Substitutions in a minibinder against a cadherin-like beta sandwich protein

The target is a cadherin-like beta sandwich domain-containing protein from Bacteroidota, and the sequence used may be just one domain of it. The binding site combines a helix near the target's N-terminus with strands and loops of the sandwich. The binder has 82 residues and meets this site with two helices.

Target sequence: MYKIKSRLIMGGLLIATLSCSVSGCKKDQPNEQPEQTRSSQKDILTFEFFKADNSNLTADYNTLQTGNTIAATLPSGTNLSALKAAFTVSKNAVVLVNGQLQTSQVSVNNFTQPVIYTVKAEDGSTKNYTVTITTR

Starting binder: SREEALEFIQDLIEEIPNEFLNQRREAKEIKEQLIEAVAQSGLFSEEEKERLIDLIEDEYERFLRLQNEFLSELVEFEEQLQ

Computed backbone of the complex, before any changes:
Amino acid sequence: MYKIKSRLIMGGLLIATLSCSVSGCKKDQPNEQPEQTRSSQKDILTFEFFKADNSNLTADYNTLQTGNTIAATLPSGTNLSALKAAFTVSKNAVVLVNGQLQTSQVSVNNFTQPVIYTVKAEDGSTKNYTVTITTR
Amino acid sequence: SREEALEFIQDLIEEIPNEFLNQRREAKEIKEQLIEAVAQSGLFSEEEKERLIDLIEDEYERFLRLQNEFLSELVEFEEQLQ
Repeated sequence: MYKIKSRLIMGGLLIATLSCSVSGCKKDQPNEQPEQTRSSQKDILTFEFFKADNSNLTADYNTLQTGNTIAATLPSGTNLSALKAAFTVSKNAVVLVNGQLQTSQVSVNNFTQPVIYTVKAEDGSTKNYTVTITTR
Repeated sequence: SREEALEFIQDLIEEIPNEFLNQRREAKEIKEQLIEAVAQSGLFSEEEKERLIDLIEDEYERFLRLQNEFLSELVEFEEQLQ
């Protein structure tokens, strides 16, 4: 199986910058509305489990995001009951689990069952992500 | 065959997330280096520096969104092959 090269993806980043100014990013028009508009962006951009944050891990693990579902596969035998997730979200958004504010790489959650991460945008609107870990 | 196509897509879905993790690390380093260069520059006002840094961070965010979109589309494509 051929692996995708990082140079192609980084080249895509630079090209996307130029393309977004022309086709993909239509948000450059001046907003005639009052400047007090709060952002409604509430996305999880990254969600990872790093060995540096979790002594029970021997490697870093990425996730697969589909819609509002985030899936990870960790090694069989991994203790899932107390893991720290590393995440980034939209600017000025916050993350809650069971109503408790989450701090990336610090907050501990029990992933033995699916965990609901609620992302709250600057404007107060929310989106729920379901995080599921399987072992293999 | 359709079975061969499905296997190919399933292999991508297993392999690409780990490659994207490495690419995110590299892109974050480039982002941080560019931001530091802007902050240390004597060429721009503080307001201009803030705008440039926001642009760099926005492009990093766009990169992350493109990675997520690609993986989501692969999963949808896999479902259509089944």

All structures here are computed, and every change in binding is a prediction rather than a measurement. Each step modifies the running best, initially the starting binder, and is compared with it.

Step 1 substitutes L to I at position 12, E to Q at 14, E to Y at 15 and R to M at 65. Binder L12 and E15 have no lasting target contact, while E14 forms a salt bridge with target R136. Binder R65, in the second helix, lies against target D43 and L45, pairing its charge with D43 and hydrogen bonding to S90. The result is a large predicted loss, with no reliable placement of the binder. Removing the salt bridges may be responsible, but no single substitution can be blamed.

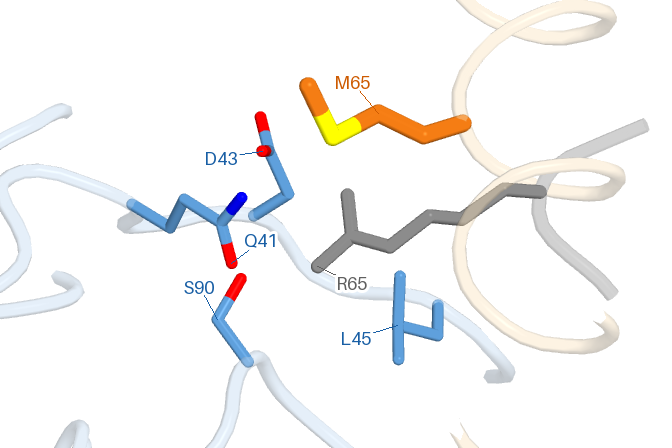
R to M at position 65 near target Q41, D43, L45 and S90, with the old side chain gray, the new one orange and target residues blue. Here and below, any dashes link polar atoms that lie close in one sampled model; the discussion ignores those that don't recur across predictions.

Step 2 combines F to R at position 8, P to V at 17, E to L at 59 and L to T at 66. Binder P17 makes a backbone hydrogen bond to target N62, and E59 rests on and hydrogen bonds to target T17. F8 and L66 make no steady contact. Predicted binding is much weaker, and again the complex cannot be modelled with confidence. Replacing the hydrophobic F8 and L66 could disturb the binder's own fold, though the other changes may matter as much.

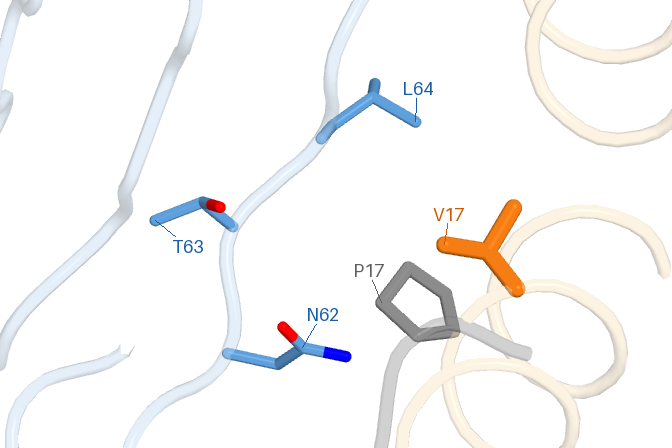
P to V at position 17, overlaid on the earlier pose, with target N62, T63 and L64.

Step 3 changes only P to N at position 17, the first-helix residue whose backbone bonds to target N62. Predicted affinity increases, and this becomes the running best. N17 keeps that bond, packs against N62, and adds hydrogen bonds to N62 and the backbone of target T63. The binder shifts, bringing its L21 onto target F50 while its E14 leaves target R136 and its F63 leaves target L13. The new bonds may help, as may simply removing proline from a helix.

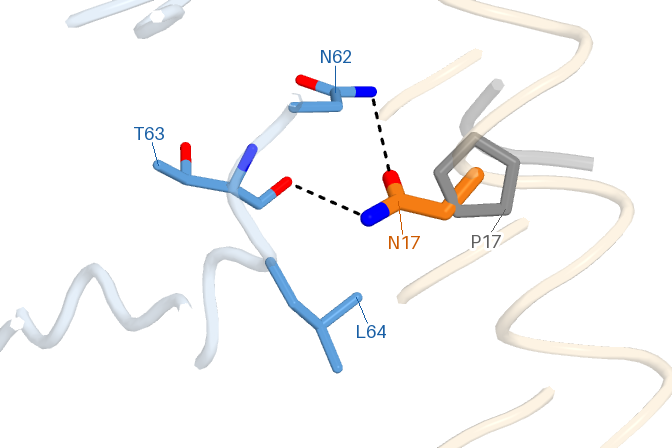
P to N at position 17, beside target N62, T63 and L64.

Step 4 is E to R at position 47, a second-helix residue without steady target contact. The variant scores level with the running best and is not kept. R47 finds no partner either, which probably explains why reversing the charge matters little, even though the pose moves and binder L21 leaves target F50.

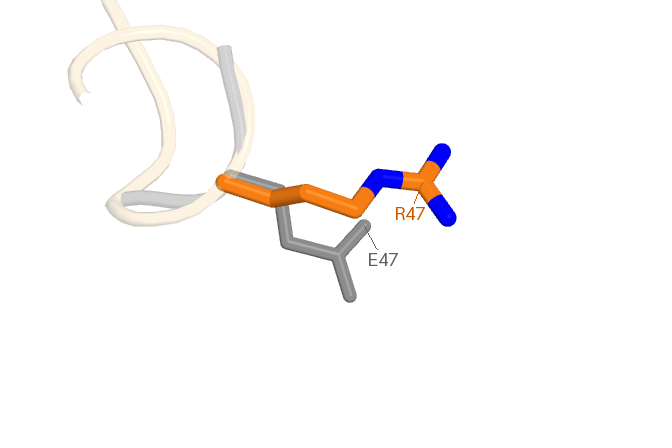
E to R at position 47, with the old binder overlaid on the new pose and no target residue close enough to draw.

Step 5 pairs E to M at position 15 with L to Q at 52, neither of which engages the target. The pair is predicted to be tolerated, without benefit, and the running best stands. The new side chains also stay off the interface. A shift takes binder L21 away from target F50 and D60, suggesting that those particular contacts are dispensable.

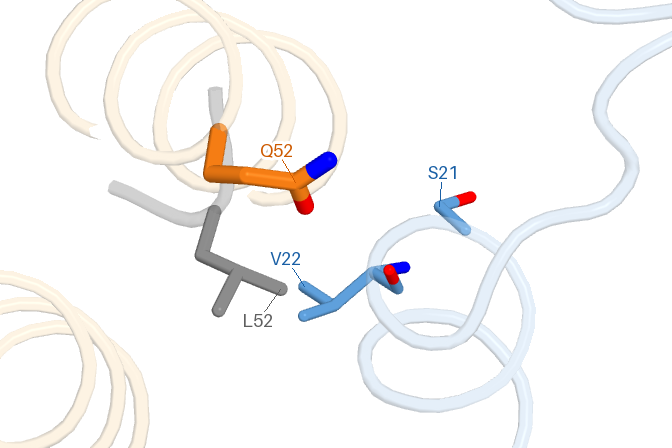
L to Q at position 52, with target S21 and V22.

Step 6 makes K to M at position 31, E to R at 47, L to Q at 55 and S to A at 72. None of the old residues holds a target contact. There is a predicted gain, and all four are carried forward. Q55 grazes target S21 and C25, and binder E59 settles against target T17. Methionine and alanine both suit helices, so a steadier binder is one possible reason. R47 made no difference alone, and the contributions of the others cannot be separated.

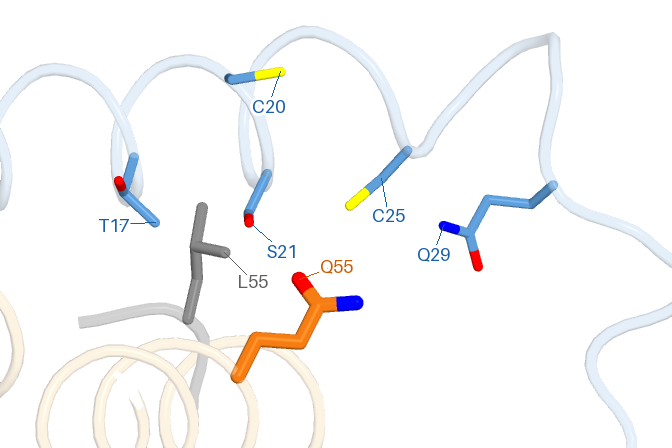
L to Q at position 55, with target T17, C20, S21, C25 and Q29.

Step 7 is K to E at position 28, in the first helix and out of steady contact with the target. The variant scores far below the running best. The pose shifts, but E28 has no target partner, so the contacts do not explain the result. One possibility is that another acid, near the binder's own E29 and E32, destabilizes the helix.

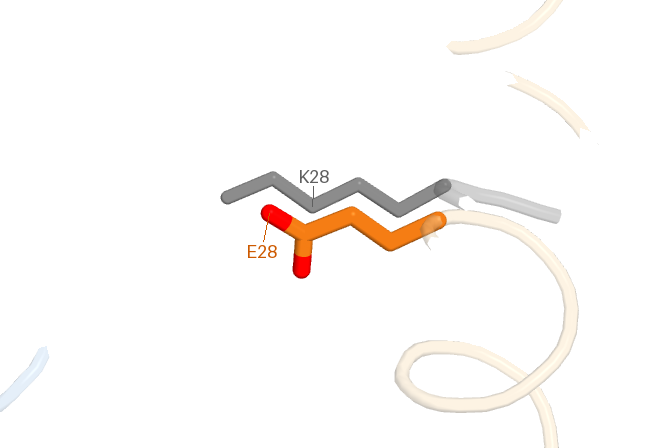
K to E at position 28, with no target residue close enough to draw.

Step 8 substitutes L to Q at position 34, another first-helix residue with no persistent contact. Predicted affinity decreases sharply. Q34 only brushes target V22, and binder L21 loses target F50. That contact also disappeared harmlessly in steps 4 and 5, so the cause is unclear.

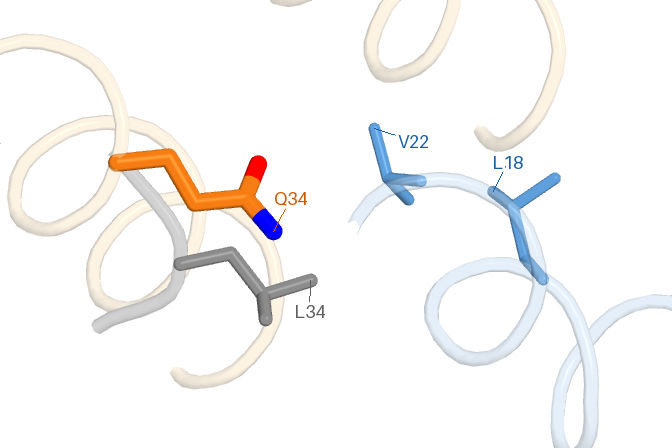
L to Q at position 34, with target L18 and V22.

Step 9 combines R to N at position 24 with R to A at 62. Binder R24 packs against target T46, forms a salt bridge with E48 and hydrogen bonds to N62, whereas binder R62 merely skims target T17. The pair is predicted to be advantageous and enters the running best. N24 only lightly touches target T46 and E48, and A62 makes no contact. The contacts offer no reason for the gain, but they show that this salt bridge is not essential.

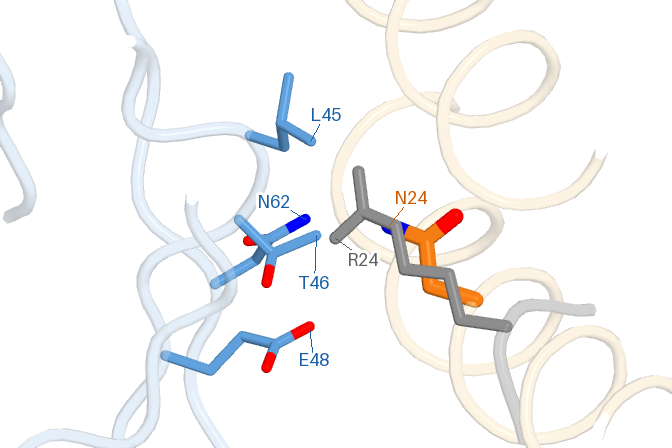
R to N at position 24, with target L45, T46, E48 and N62.

Step 10 makes N to L at position 17 and K to E at 28. Binder N17 is hydrogen bonded to target N62 and T63, while K28 has no target partner. Predicted binding is far weaker, with no trustworthy pose. Since E28 alone caused a large predicted loss in step 7, this says little about leucine at 17.

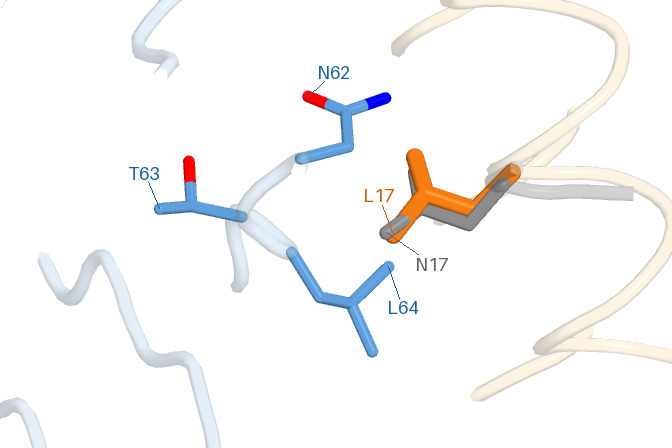
N to L at position 17, overlaid on the earlier pose, with target N62, T63 and L64.

Step 11 introduces L to Y at position 21, Q to S at 23, A to Y at 27 and R to Y at 65. Binder L21 nestles among target E48, F50, D60, Y61 and N62. Q23 rests on target S6, A27 on target M10, and R65 holds target D43, L45 and S90. The set is predicted to be severely damaging, and no dependable complex emerges. The tyrosines at 21 and 27 may crowd the interface, and Y65 cannot supply a positive charge to D43.

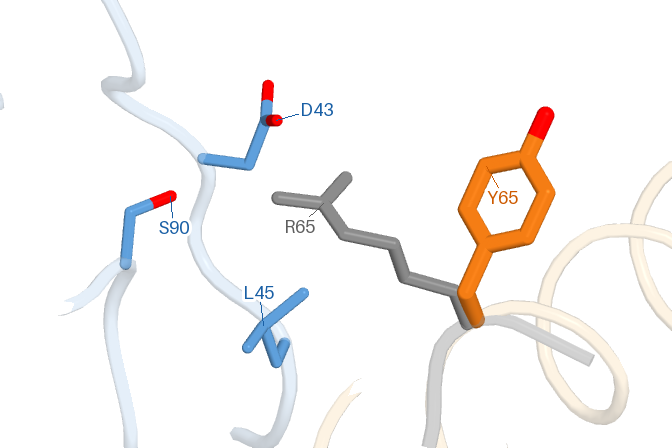
R to Y at position 65, overlaid on the earlier pose, with target D43, L45 and S90.

Step 12 pairs E to K at position 59, which lies against target T17, with R to S at 65, the partner of target D43, L45 and S90. A large predicted loss follows. In the shifted pose K59 still rests on T17 and binder Q23 reaches target M10, but S65 retains only a faint contact with L45. Losing arginine's reach and charge is the likelier cause, though the charge reversal at 59 may contribute.

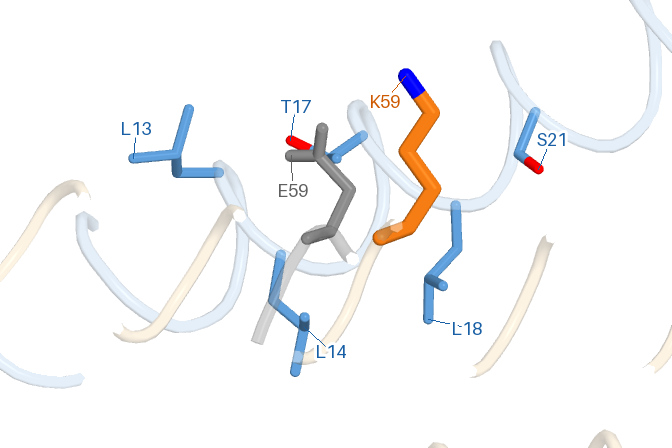
E to K at position 59, with target L13, L14, T17, L18 and S21.

Step 13 is L to P at position 21 with D to S at 54. Binder L21 fills the patch around target E48 and Y61, and D54 only just reaches target K91. Predicted affinity falls steeply. P21 keeps target E48, F50 and N62 but loses D60 and Y61, and S54 touches nothing. As the binder moves, its N17 loses its backbone bond to target N62 and its bond to T63, and its I13 leaves target L64. New bonds from binder N24 to target E48 and binder N68 to target Q65 do not compensate. Proline plausibly distorts the first helix.

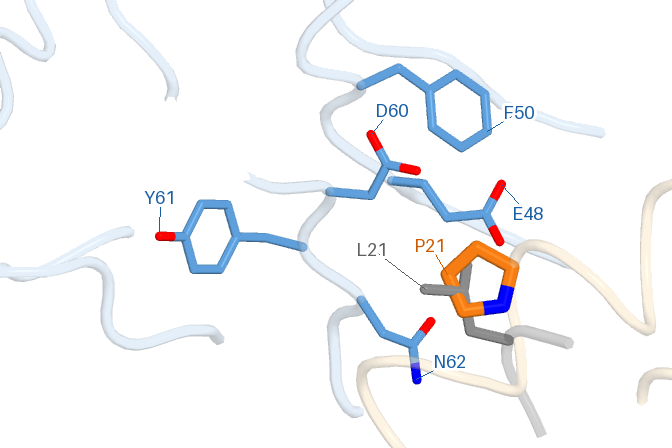
L to P at position 21, with target E48, F50, D60, Y61 and N62.

Step 14 makes M to N at position 31, which is off the interface, and L to Q at 64, which packs against target L45, T46 and T88. The variant is predicted to bind much more weakly. Q64 keeps L45 and T46 but loses T88, and binder A27, I30 and F63 part from M10, L14 and L13 on the target helix. A polar amide probably suits this patch less well than leucine, while N31 may weaken the first helix.

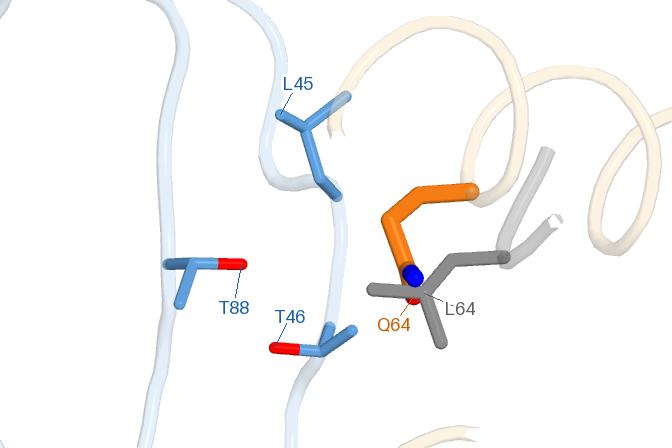
L to Q at position 64, with target L45, T46 and T88.

Step 15 combines N to L at position 17 with Q to K at 67. Binder N17 bonds to target N62 and T63, and Q67 has no steady contact. Predicted binding is stronger, and both substitutions are carried forward. L17 gives up the side-chain hydrogen bonds but keeps the backbone bond to target N62 and packs against N62 and L64. K67 makes no contact. Binder N24 gains a hydrogen bond to target E48, while binder R25 loses its salt bridge with target D60. Hydrophobic packing may outweigh the lost bonds, although K67 could share the credit. In hindsight, step 10 probably reflects E28.

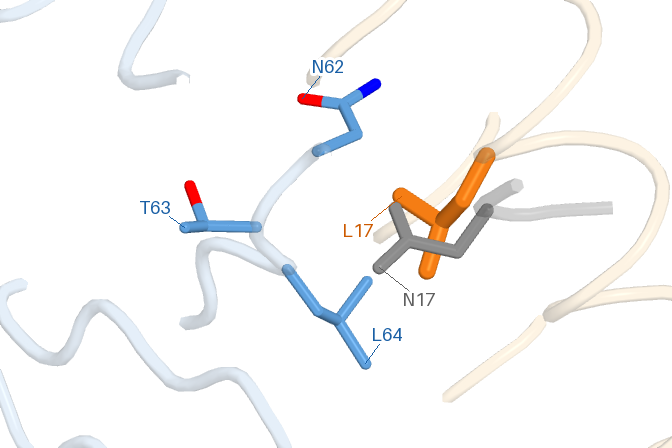
N to L at position 17, with target N62, T63 and L64.

Step 16 shortens a side chain resting on target T17, with E to D at position 59. Predicted affinity is essentially unchanged, so the running best remains. D59 only skims target L14 and T17, suggesting that close packing here contributes little.

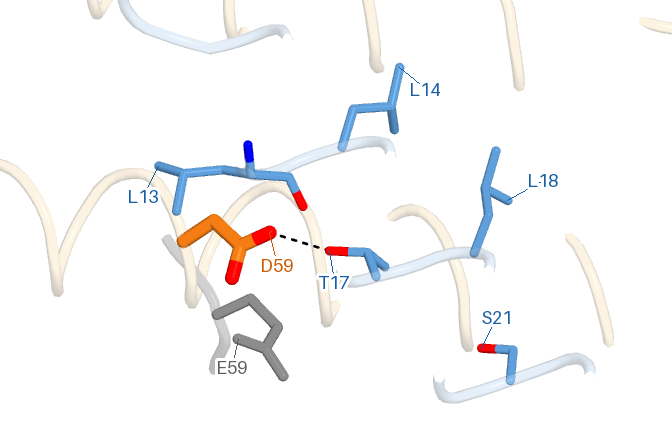
E to D at position 59, with target L13, L14, T17, L18 and S21.

Step 17 makes N to G at position 22 and L to Q at 34, both without steady target contacts. The variant scores about even with the running best and is not adopted. The pose shifts, G22 stays clear of the target, and Q34 grazes target L18. Given step 8, the effect of Q34 seems to depend on G22 or on the substitutions kept since then.

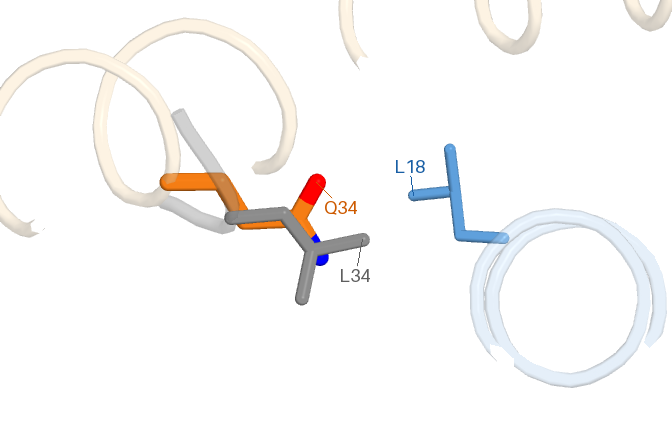
L to Q at position 34, with target L18.

Step 18 pairs N to G at position 22 with K to E at 28, again residues lacking target partners. The predicted loss is large. Neither new residue makes contact, though the binder moves and its F20 meets target M10. G22 was tolerated in step 17, which points once more to E28.

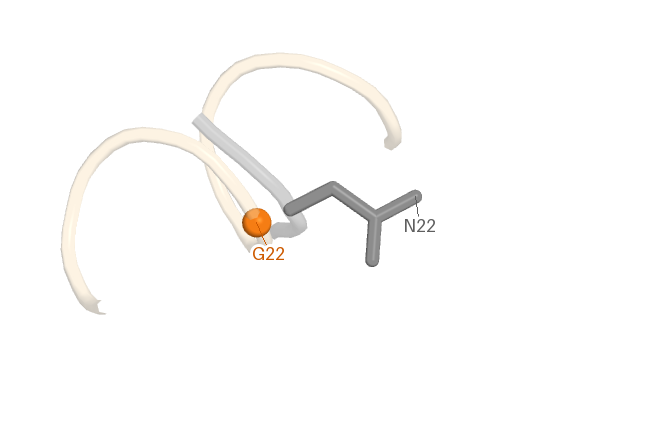
N to G at position 22, with no target residue close enough to draw.

Step 19 combines F to S at position 20, which lightly touches target E48 and N62, with E to D at 59, against target T17. The pair is predicted to be neutral and is not kept. S20 hydrogen bonds to target N62, and D59 both rests on and hydrogen bonds to T17. Such bonds may do little more than replace bonds to water.

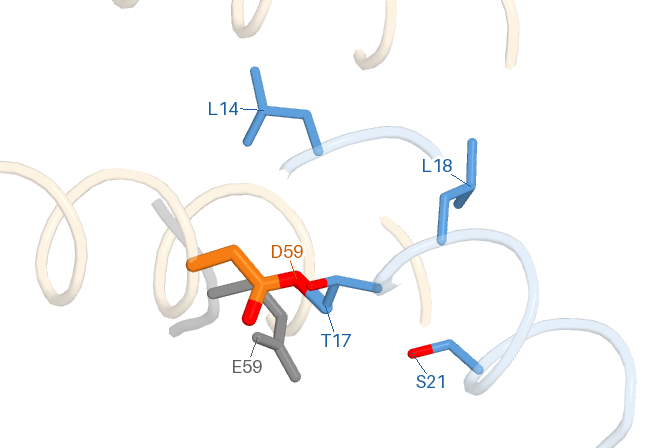
E to D at position 59, with target L14, T17, L18 and S21.

The best design overall comes from step 15. It scores far above the starting binder in predicted binding, and its interface is modelled with confidence. It differs from the start by L17, N24, M31, R47, Q55, A62, K67 and A72.

Final binder: SREEALEFIQDLIEEILNEFLNQNREAKEIMEQLIEAVAQSGLFSEREKERLIDQIEDEYEAFLRLKNEFLAELVEFEEQLQ

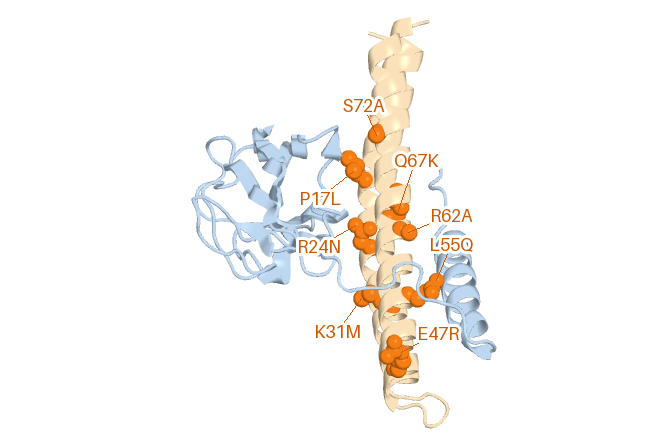
The final complex, with the target pale blue, the binder pale orange and side chains that differ from the start as orange spheres.

For this target, the predictions favor leucines at binder position 17, against target N62 and L64, at 21, among target E48, D60, Y61 and N62, and at 64, on target L45, T46 and T88. They favor arginine at 65, reaching target D43 and S90. Every variant replacing binder L21, L64 or R65 has a large predicted loss, although each carries other substitutions too. Asparagine is enough at 24, beside target E48, and either acid serves at 59.

The final model also places binder D54, E57 and D58 in salt bridges with target K91, and binder E26 with target R7. Binder I13, L71 and V75 cover target L64, while binder I30 and F63 meet the target helix. These roles are not tested individually. The predictions argue against glutamate at 28, even though it makes no target contact, and suggest avoiding proline at 17 or 21, polar residues at 64 and uncharged residues at 65, with caution over glutamine at 34.